Nanobody mutations against a response regulator receiver protein

The target is a response regulator receiver protein from Syntrophobacteraceae.

Target sequence: MEAEIPCNVFVVDDDASIRKALKRLLRANGYHVVTFDCAEAFLHSDCVRVGACLVLDIRLPGISGLDLYDRLVSLNVFNPVIFMTAHDSPQWLAEAARACAVAYLRKPFDQQQLLDAIHLACGRRQASNGGSAPKE

Starting nanobody, numbered sequentially along the chain: QVQLQESGGGLVQPGGSLRLSCAASGSLFRNDWMGWYRQTPGNQRELVATIYPGGRTVYADSLKGRFTISRENAENTVYLQMNSLKPEDTAIYYCKYSAIDREDGLLEYWGQGTQVTVSS

The two are predicted to dock like this:
């Protein structure tokens, strides 16, 4: 059994239409995807400690995507993160940049932007064990 | 469907050791991981240890150093080596098999449990 471990993608977004669309897109492109409608559901799941790329909506009911990121760092969970947002202010962008995310995608975003970001994120995880990573 | 067969529980004196095993069979998934949980009467199941894809392990903080999880991938069998057992380790120990499937998302299967009793 050769273990080609697929890149898992976990999506946290309270919009059911976005969850459905991203699930379809990512599965069609060979990713194993699980979606969550809030940060709390993700935090209570077995997925929190599974290696993955995280796609987080910034604005969530309850714990925000940025608060979720901070919580994951405090739990020593360092999966690569891609943030999604519908709107932002310059203040928000500065706060999000401190999270060291792989990418920040403004909705509506091009599907290829997301796929490229996820591909990069999955490569970063593997390359951090001894390879070189592309800059930015 | 996934079937889990646990073994290795029993009665042991304080300070002793036990090795639990759990063999997974049936329609297994490539993107899977396995773990051990335990439950005492009146309490929720709590994590003991999980071994993730690639071999990374996670343990409950209170159990570090006494328990070791390992997995034999060729036989899809997970083991829990329990050393320096204490009466408070008395519980039913459950094997958990988890997987992410392309079509069905997150899947979880539980074993029937095996009793571990540490007599005082």
């Amino acid at each position: 059994m050769e273990a080609e471990i697929p890149c898992n993608v976990f999506v946290v977004d309270d919009d059911a239409s976005i969850r459905k669309a991203l699930k379809r897109l990512l599965r069609a492109n060979g990713y194993h995807v699980v979606t969550f409608d809030c940060a709390e559901a993700f935090l209570h799941s077995d997925c929190v400690r599974v290696g993955a790329c995280l796609v987080l909506d910034i604005r969530l009911p309850g714990i925000s995507g940025l608060d979720l990121y901070d919580r994951l760092v405090s739990l020593n969970v360092f999966n690569p993160v891609i943030f999604m947002t519908a709107h932002d202010s310059p203040q928000w962008l500065a706060e999000a940049a401190r999270a060291c995310a792989v990418a920040y995608l403004r909705k509506p975003f091009d599907q290829q932007q997301l796929l490229d970001a996820i591909h990069l994120a999955c490569g970063r995880r593997q390359a951090s064990n001894g390879g070189s990573a592309p800059k930015e | 469907q996934v079937q889990l067969q646990e073994s290795g529980g029993g009665l042991v004196q304080p300070g002793g050791s036990l090795r639990l095993s759990c063999a997974a069979s049936g329609s297994l998934f490539r993107n899977d991981w396995m773990g051990w949980y335990r439950q005492t009467p009146g309490n929720q199941r709590e994590l003991v240890a999980t071994i993730y894809p690639g071999g990374r392990t996670v343990y409950a903080d209170s159990l570090k150093g006494r328990f070791t999880i390992s997995r034999e991938n060729a036989e899809n069998t997970v083991y829990l080596q329990m050393n320096s057992l204490k009466p408070e380790d008395t519980a039913i120990y459950y094997c958990k098999y988890s997987a992410i499937d392309r079509e069905d998302g997150l899947l979880e299967y539980w074993g029937q449990g095996t009793q571990v009793t540490v007599s005082s």

All structures and binding effects described here are computed, and none is measured.

Mutant 1. Computationally, the binder carrying serine 98 to arginine binds less well than the template, the best design so far and at this point the starting nanobody. Ser98, in CDR3, hydrogen bonds to target Asp46. Arginine could in principle pair with that acid, but the mutant has no reliable modelled pose, so the long side chain may not fit where serine does.

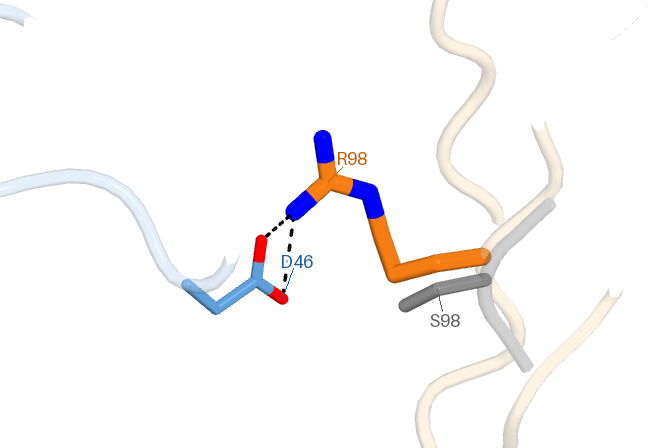
Serine 98 to arginine beside target Asp46, with the old side chain in gray, the new one in orange and the target in blue. Each close-up shows one of several predicted models, with close polar atoms joined by dashes; the text follows the consensus of the predictions, so the two can differ.

Mutant 2. With tryptophan 33 to alanine and glycine 54 to leucine, the binder is predicted to grip the target far worse. Trp33, in CDR1, hydrogen bonds to target Asp46 and lies against Asp46 and Val50, while Gly54, in CDR2, only grazes target Ile5. The mutant cannot be placed with confidence. Losing the indole ring is a plausible cause, though the leucine may contribute.

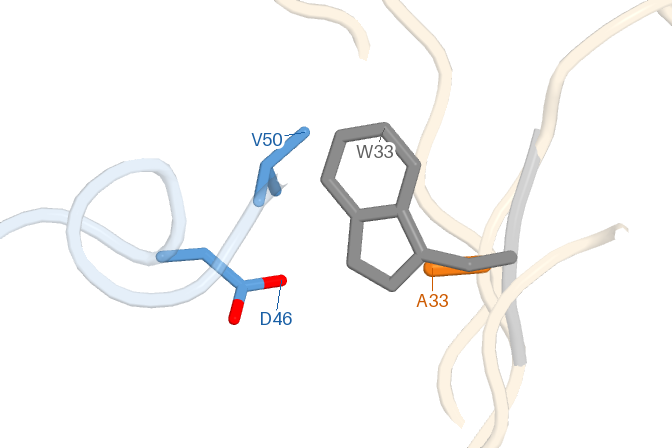
Tryptophan 33 to alanine, overlaid on the template's pose, with target Asp46 and Val50.

Mutant 3. The variant with tyrosine 52 to serine and leucine 106 to glutamate is expected to bind far less tightly than the template. Tyr52, in CDR2, rests on target Arg49 and Val50, and Leu106, in CDR3, covers target Val34 and Cys47. No dependable complex emerges. Serine gives up a ring, and glutamate would put negative charge by a nonpolar patch and target Asp46; either could be responsible.

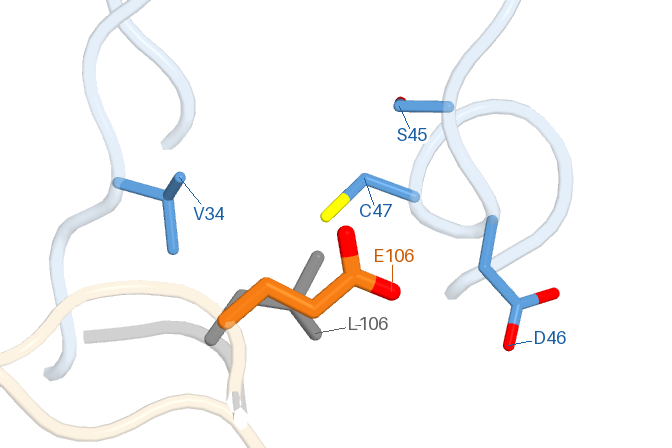
Leucine 106 to glutamate, overlaid on the template's pose, with target Val34, Ser45, Asp46 and Cys47.

Mutant 4. For arginine 30 to lysine with arginine 102 to aspartate, the predicted binding outlook is strongly negative. Arg30, in CDR1, has no steady contact. Arg102, in CDR3, lies along target Gly30 and His32, hydrogen bonds to the Gly30 backbone, and bonds through its own backbone to target Arg27. The mutant's pose is unresolved. The charge reversal at the interface is the likelier cause, but is not tested alone.

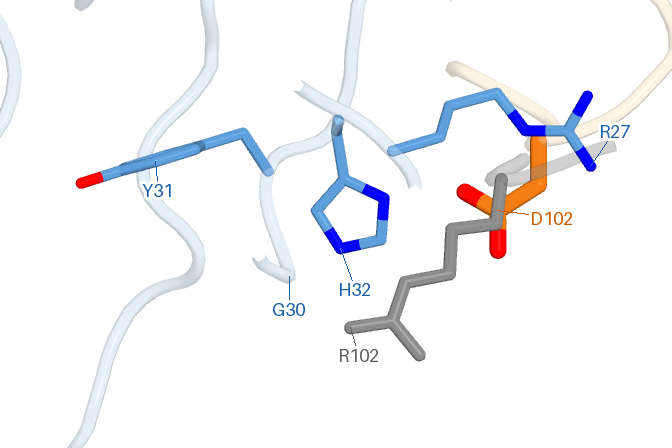
Arginine 102 to aspartate, with target Arg27, Gly30, Tyr31 and His32.

Mutant 5. Tryptophan 33 to tyrosine is highly unfavorable for predicted binding, and leaves no trustworthy pose. Tyrosine is also aromatic and can donate a hydrogen bond, but its ring is smaller and its donor sits elsewhere. The indole's particular shape probably lets it bond to target Asp46 while also covering Val50.

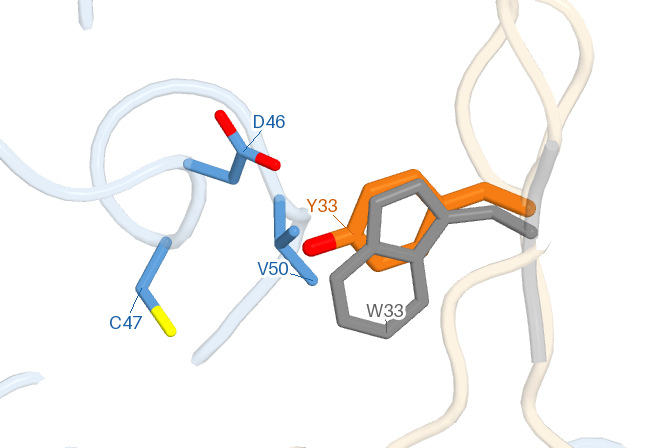
Tryptophan 33 to tyrosine, with target Asp46, Cys47 and Val50.

Mutant 6. Computationally, the binder carrying tyrosine 52 to alanine binds much less well than the template. A methyl group cannot replace the ring's broad contact with target Arg49 and Val50, and the binder finds no convincing position. This single mutation suggests that the ring is a main support of the interface.

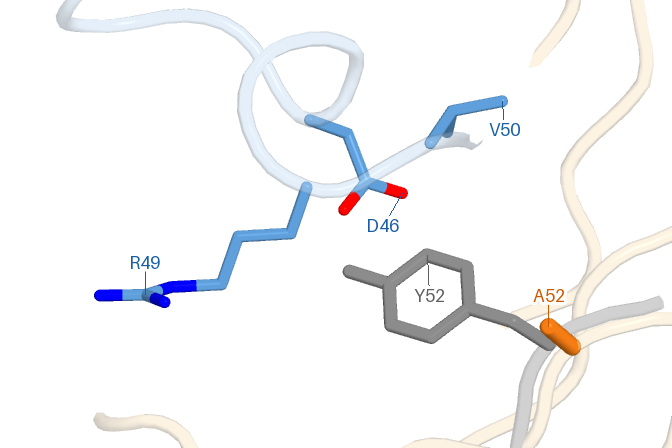
Tyrosine 52 to alanine, overlaid on the template's pose, with target Asp46, Arg49 and Val50.

Mutant 7. With tyrosine 52 to tryptophan and arginine 102 to leucine, the binder's modelled grip is far worse, and its placement is uncertain. Tryptophan may be too bulky for the spot on target Arg49 and Val50, while a leucine side chain cannot hydrogen bond to target Gly30. The two effects are not separated here.

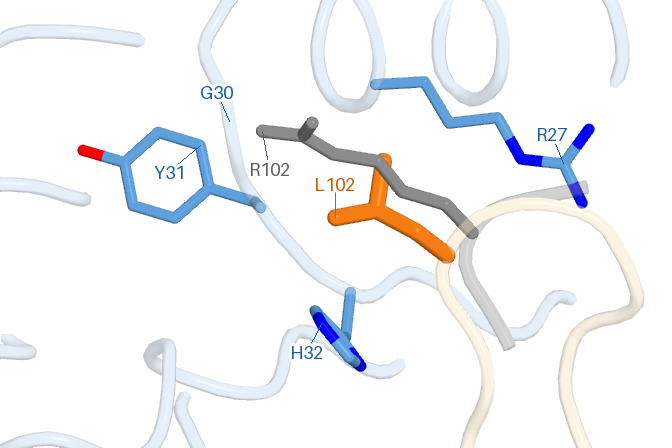
Arginine 102 to leucine, with target Arg27, Gly30, Tyr31 and His32.

Mutant 8. The arginine 102 to tyrosine variant is predicted to bind about as tightly as the template, which stays unchanged. Tyr102 keeps the backbone hydrogen bond to target Arg27 and still leans on His32, but loses the contacts with Gly30. Neither those contacts nor the positive charge appears essential.

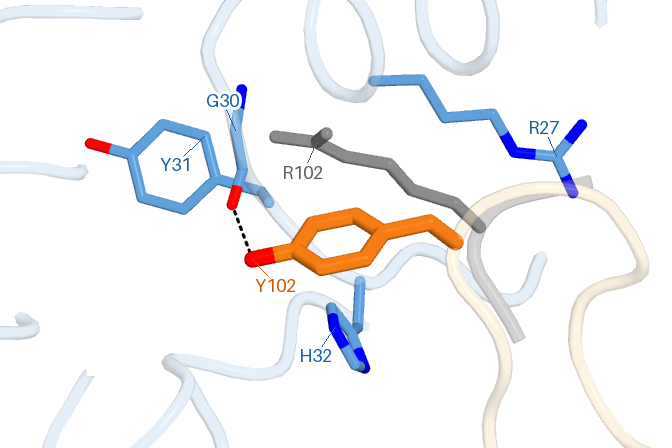
Arginine 102 to tyrosine, with target Arg27, Gly30, Tyr31 and His32.

Mutant 9. For arginine 102 to asparagine, the computed binding outlook is neutral, and the mutation is not kept. Asn102 makes the same backbone bond to target Arg27 and sits against Arg27 and His32. Quite different side chains thus serve here, perhaps because part of the contact is through the main chain. That tolerance need not extend to aspartate or leucine.

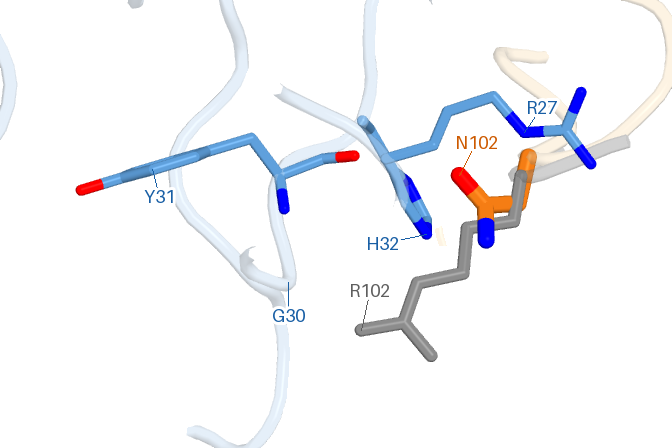
Arginine 102 to asparagine, with target Arg27, Gly30, Tyr31 and His32.

Mutant 10. Arginine 56 to leucine with isoleucine 100 to valine is very unfavorable for modelled binding. Arg56, in CDR2, hydrogen bonds to the backbone of target Arg49. Ile100, in CDR3, nestles against the target's strands at Asn8, Phe10, His32 and Val34, and its backbone bonds to His32. The mutant has no credible pose. Valine may underfill this patch, but the change at position 56 could also matter.

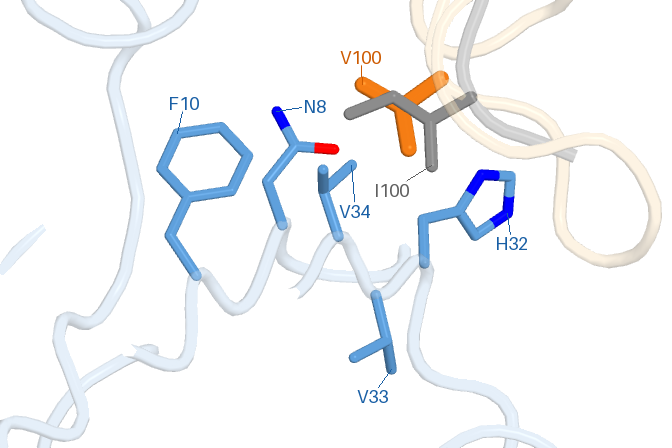
Isoleucine 100 to valine, with target Asn8, Phe10, His32, Val33 and Val34.

Mutant 11. Computationally, the binder carrying aspartate 32 to asparagine binds better than the template, and takes its place. Neither residue at this CDR1 position touches the target steadily, so direct contacts do not explain the gain. Removing a negative charge might help the loop position the neighboring Asn31 and Trp33.

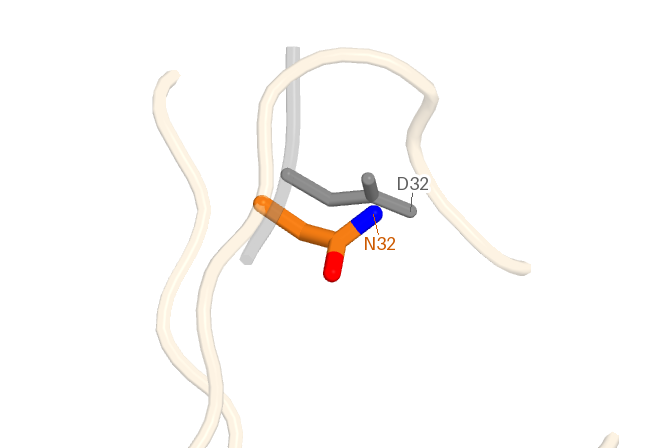
Aspartate 32 to asparagine, with no target residue near enough to be drawn.

Mutant 12. With tryptophan 33 to arginine and glutamate 103 to aspartate, the binder is expected to grip far worse than the new template. Glu103, in CDR3, only brushes target Arg27, whereas Trp33 is closely engaged with target Asp46 and Val50. No reliable pose is found. The mutations are not separated, but the result matches the other losses of Trp33, despite arginine's charge complementing Asp46.

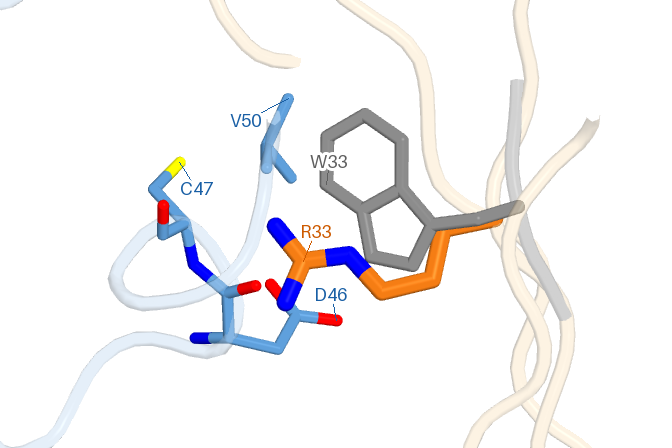
Tryptophan 33 to arginine, overlaid on the template's pose, with target Asp46, Cys47 and Val50.

Mutant 13. The variant with arginine 30 to serine and valine 58 to aspartate is predicted to bind about as tightly as the template, and is not adopted. In CDR2, Asp58 keeps valine's contact with target Arg49 and adds a salt bridge to it. Binder Tyr37 also gains a hydrogen bond to target Asp46. However, Arg30 in this template bonds to the backbone of target Glu4, and serine loses that link. Gains and loss may cancel.

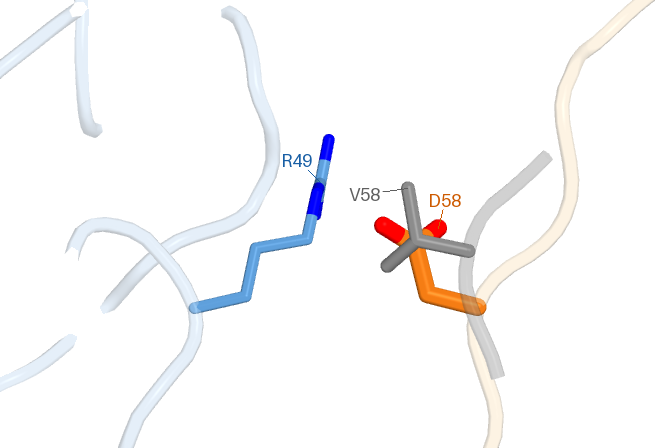
Valine 58 to aspartate, with target Arg49.

Mutant 14. For valine 58 to aspartate with leucine 106 to tyrosine, the predicted binding outlook is positive, and both mutations enter the template. Asp58 again forms a salt bridge with target Arg49. Tyr106 covers target Val34 and Cys47 as leucine does, and also reaches Asp46 and hydrogen bonds to it. Binder Glu108 no longer sits close to the like charge of Asp46. Any of these changes could help, and neither mutation is tested alone.

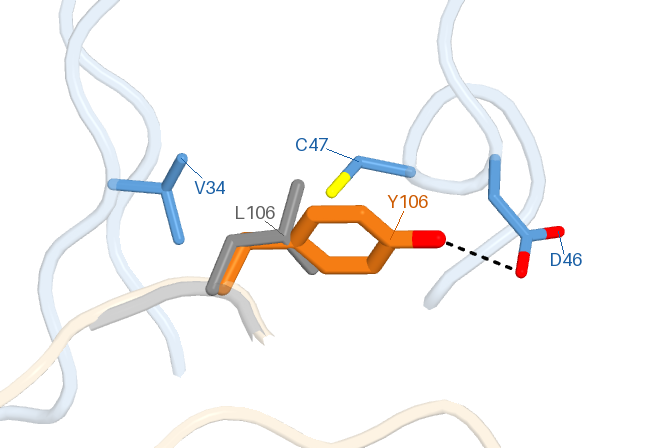
Leucine 106 to tyrosine, with target Val34, Asp46 and Cys47.

Mutant 15. Glycine 55 to aspartate with arginine 56 to isoleucine is favorable for predicted binding, and both are kept. Neither new CDR2 residue makes a lasting contact, and the hydrogen bonds from Arg56 to target Arg49 and from Arg102 to target Arg27 disappear. In exchange, Trp33 and Tyr52 both bond to the backbone of target Asp46, and Trp33 meets target Cys47. The benefit seems indirect, perhaps from a loop adjustment that seats the two rings better.

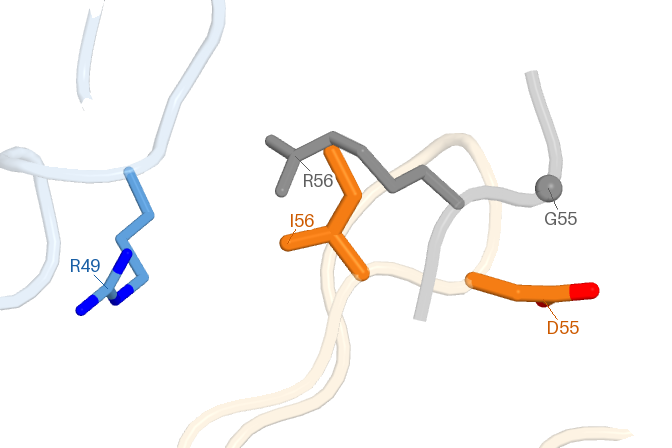
Arginine 56 to isoleucine and glycine 55 to aspartate, with target Arg49.

The best design overall is mutant 15, which carries Asn32, Asp55, Ile56, Asp58 and Tyr106. Its predicted binding is far better than that of the starting nanobody, with moderate confidence in the modelled interface.

Final sequence: QVQLQESGGGLVQPGGSLRLSCAASGSLFRNNWMGWYRQTPGNQRELVATIYPGDITDYADSLKGRFTISRENAENTVYLQMNSLKPEDTAIYYCKYSAIDREDGYLEYWGQGTQVTVSS

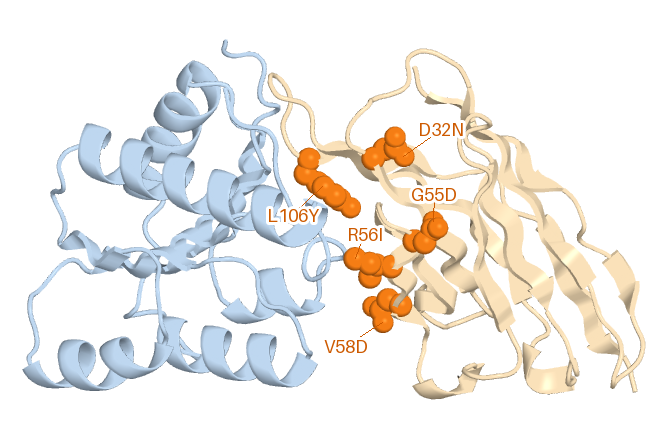
The whole final complex, with the target in pale blue, the binder in pale orange and the side chains that differ from the start as orange spheres.

The predictions favor a binder that surrounds target Asp46 with polar partners: a salt bridge from Lys96 and hydrogen bonds from Trp33, Tyr52, Ser98 and Tyr106. The aromatic residues among them also cover target Val34, Cys47, Arg49 and Val50. Nonpolar Ile100 occupies the target's strand surface around Phe10 and His32, and Asn31 bonds to target Asn8. An acid at binder position 58 complements target Arg49, though it brings a gain only in the mutant that also adds Tyr106. Away from direct contact, the predictions favor neutral Asn32 and the pairing of Asp55 with Ile56, while at the interface position 102 accepts arginine, tyrosine or asparagine.

The clearest things to avoid in the binder are replacing Trp33, removing the ring of Tyr52 and putting a long arginine at position 98. Tryptophan at 52, valine at 100, aspartate or leucine at 102 and glutamate at 106 are also suspect, although each appears only alongside another mutation.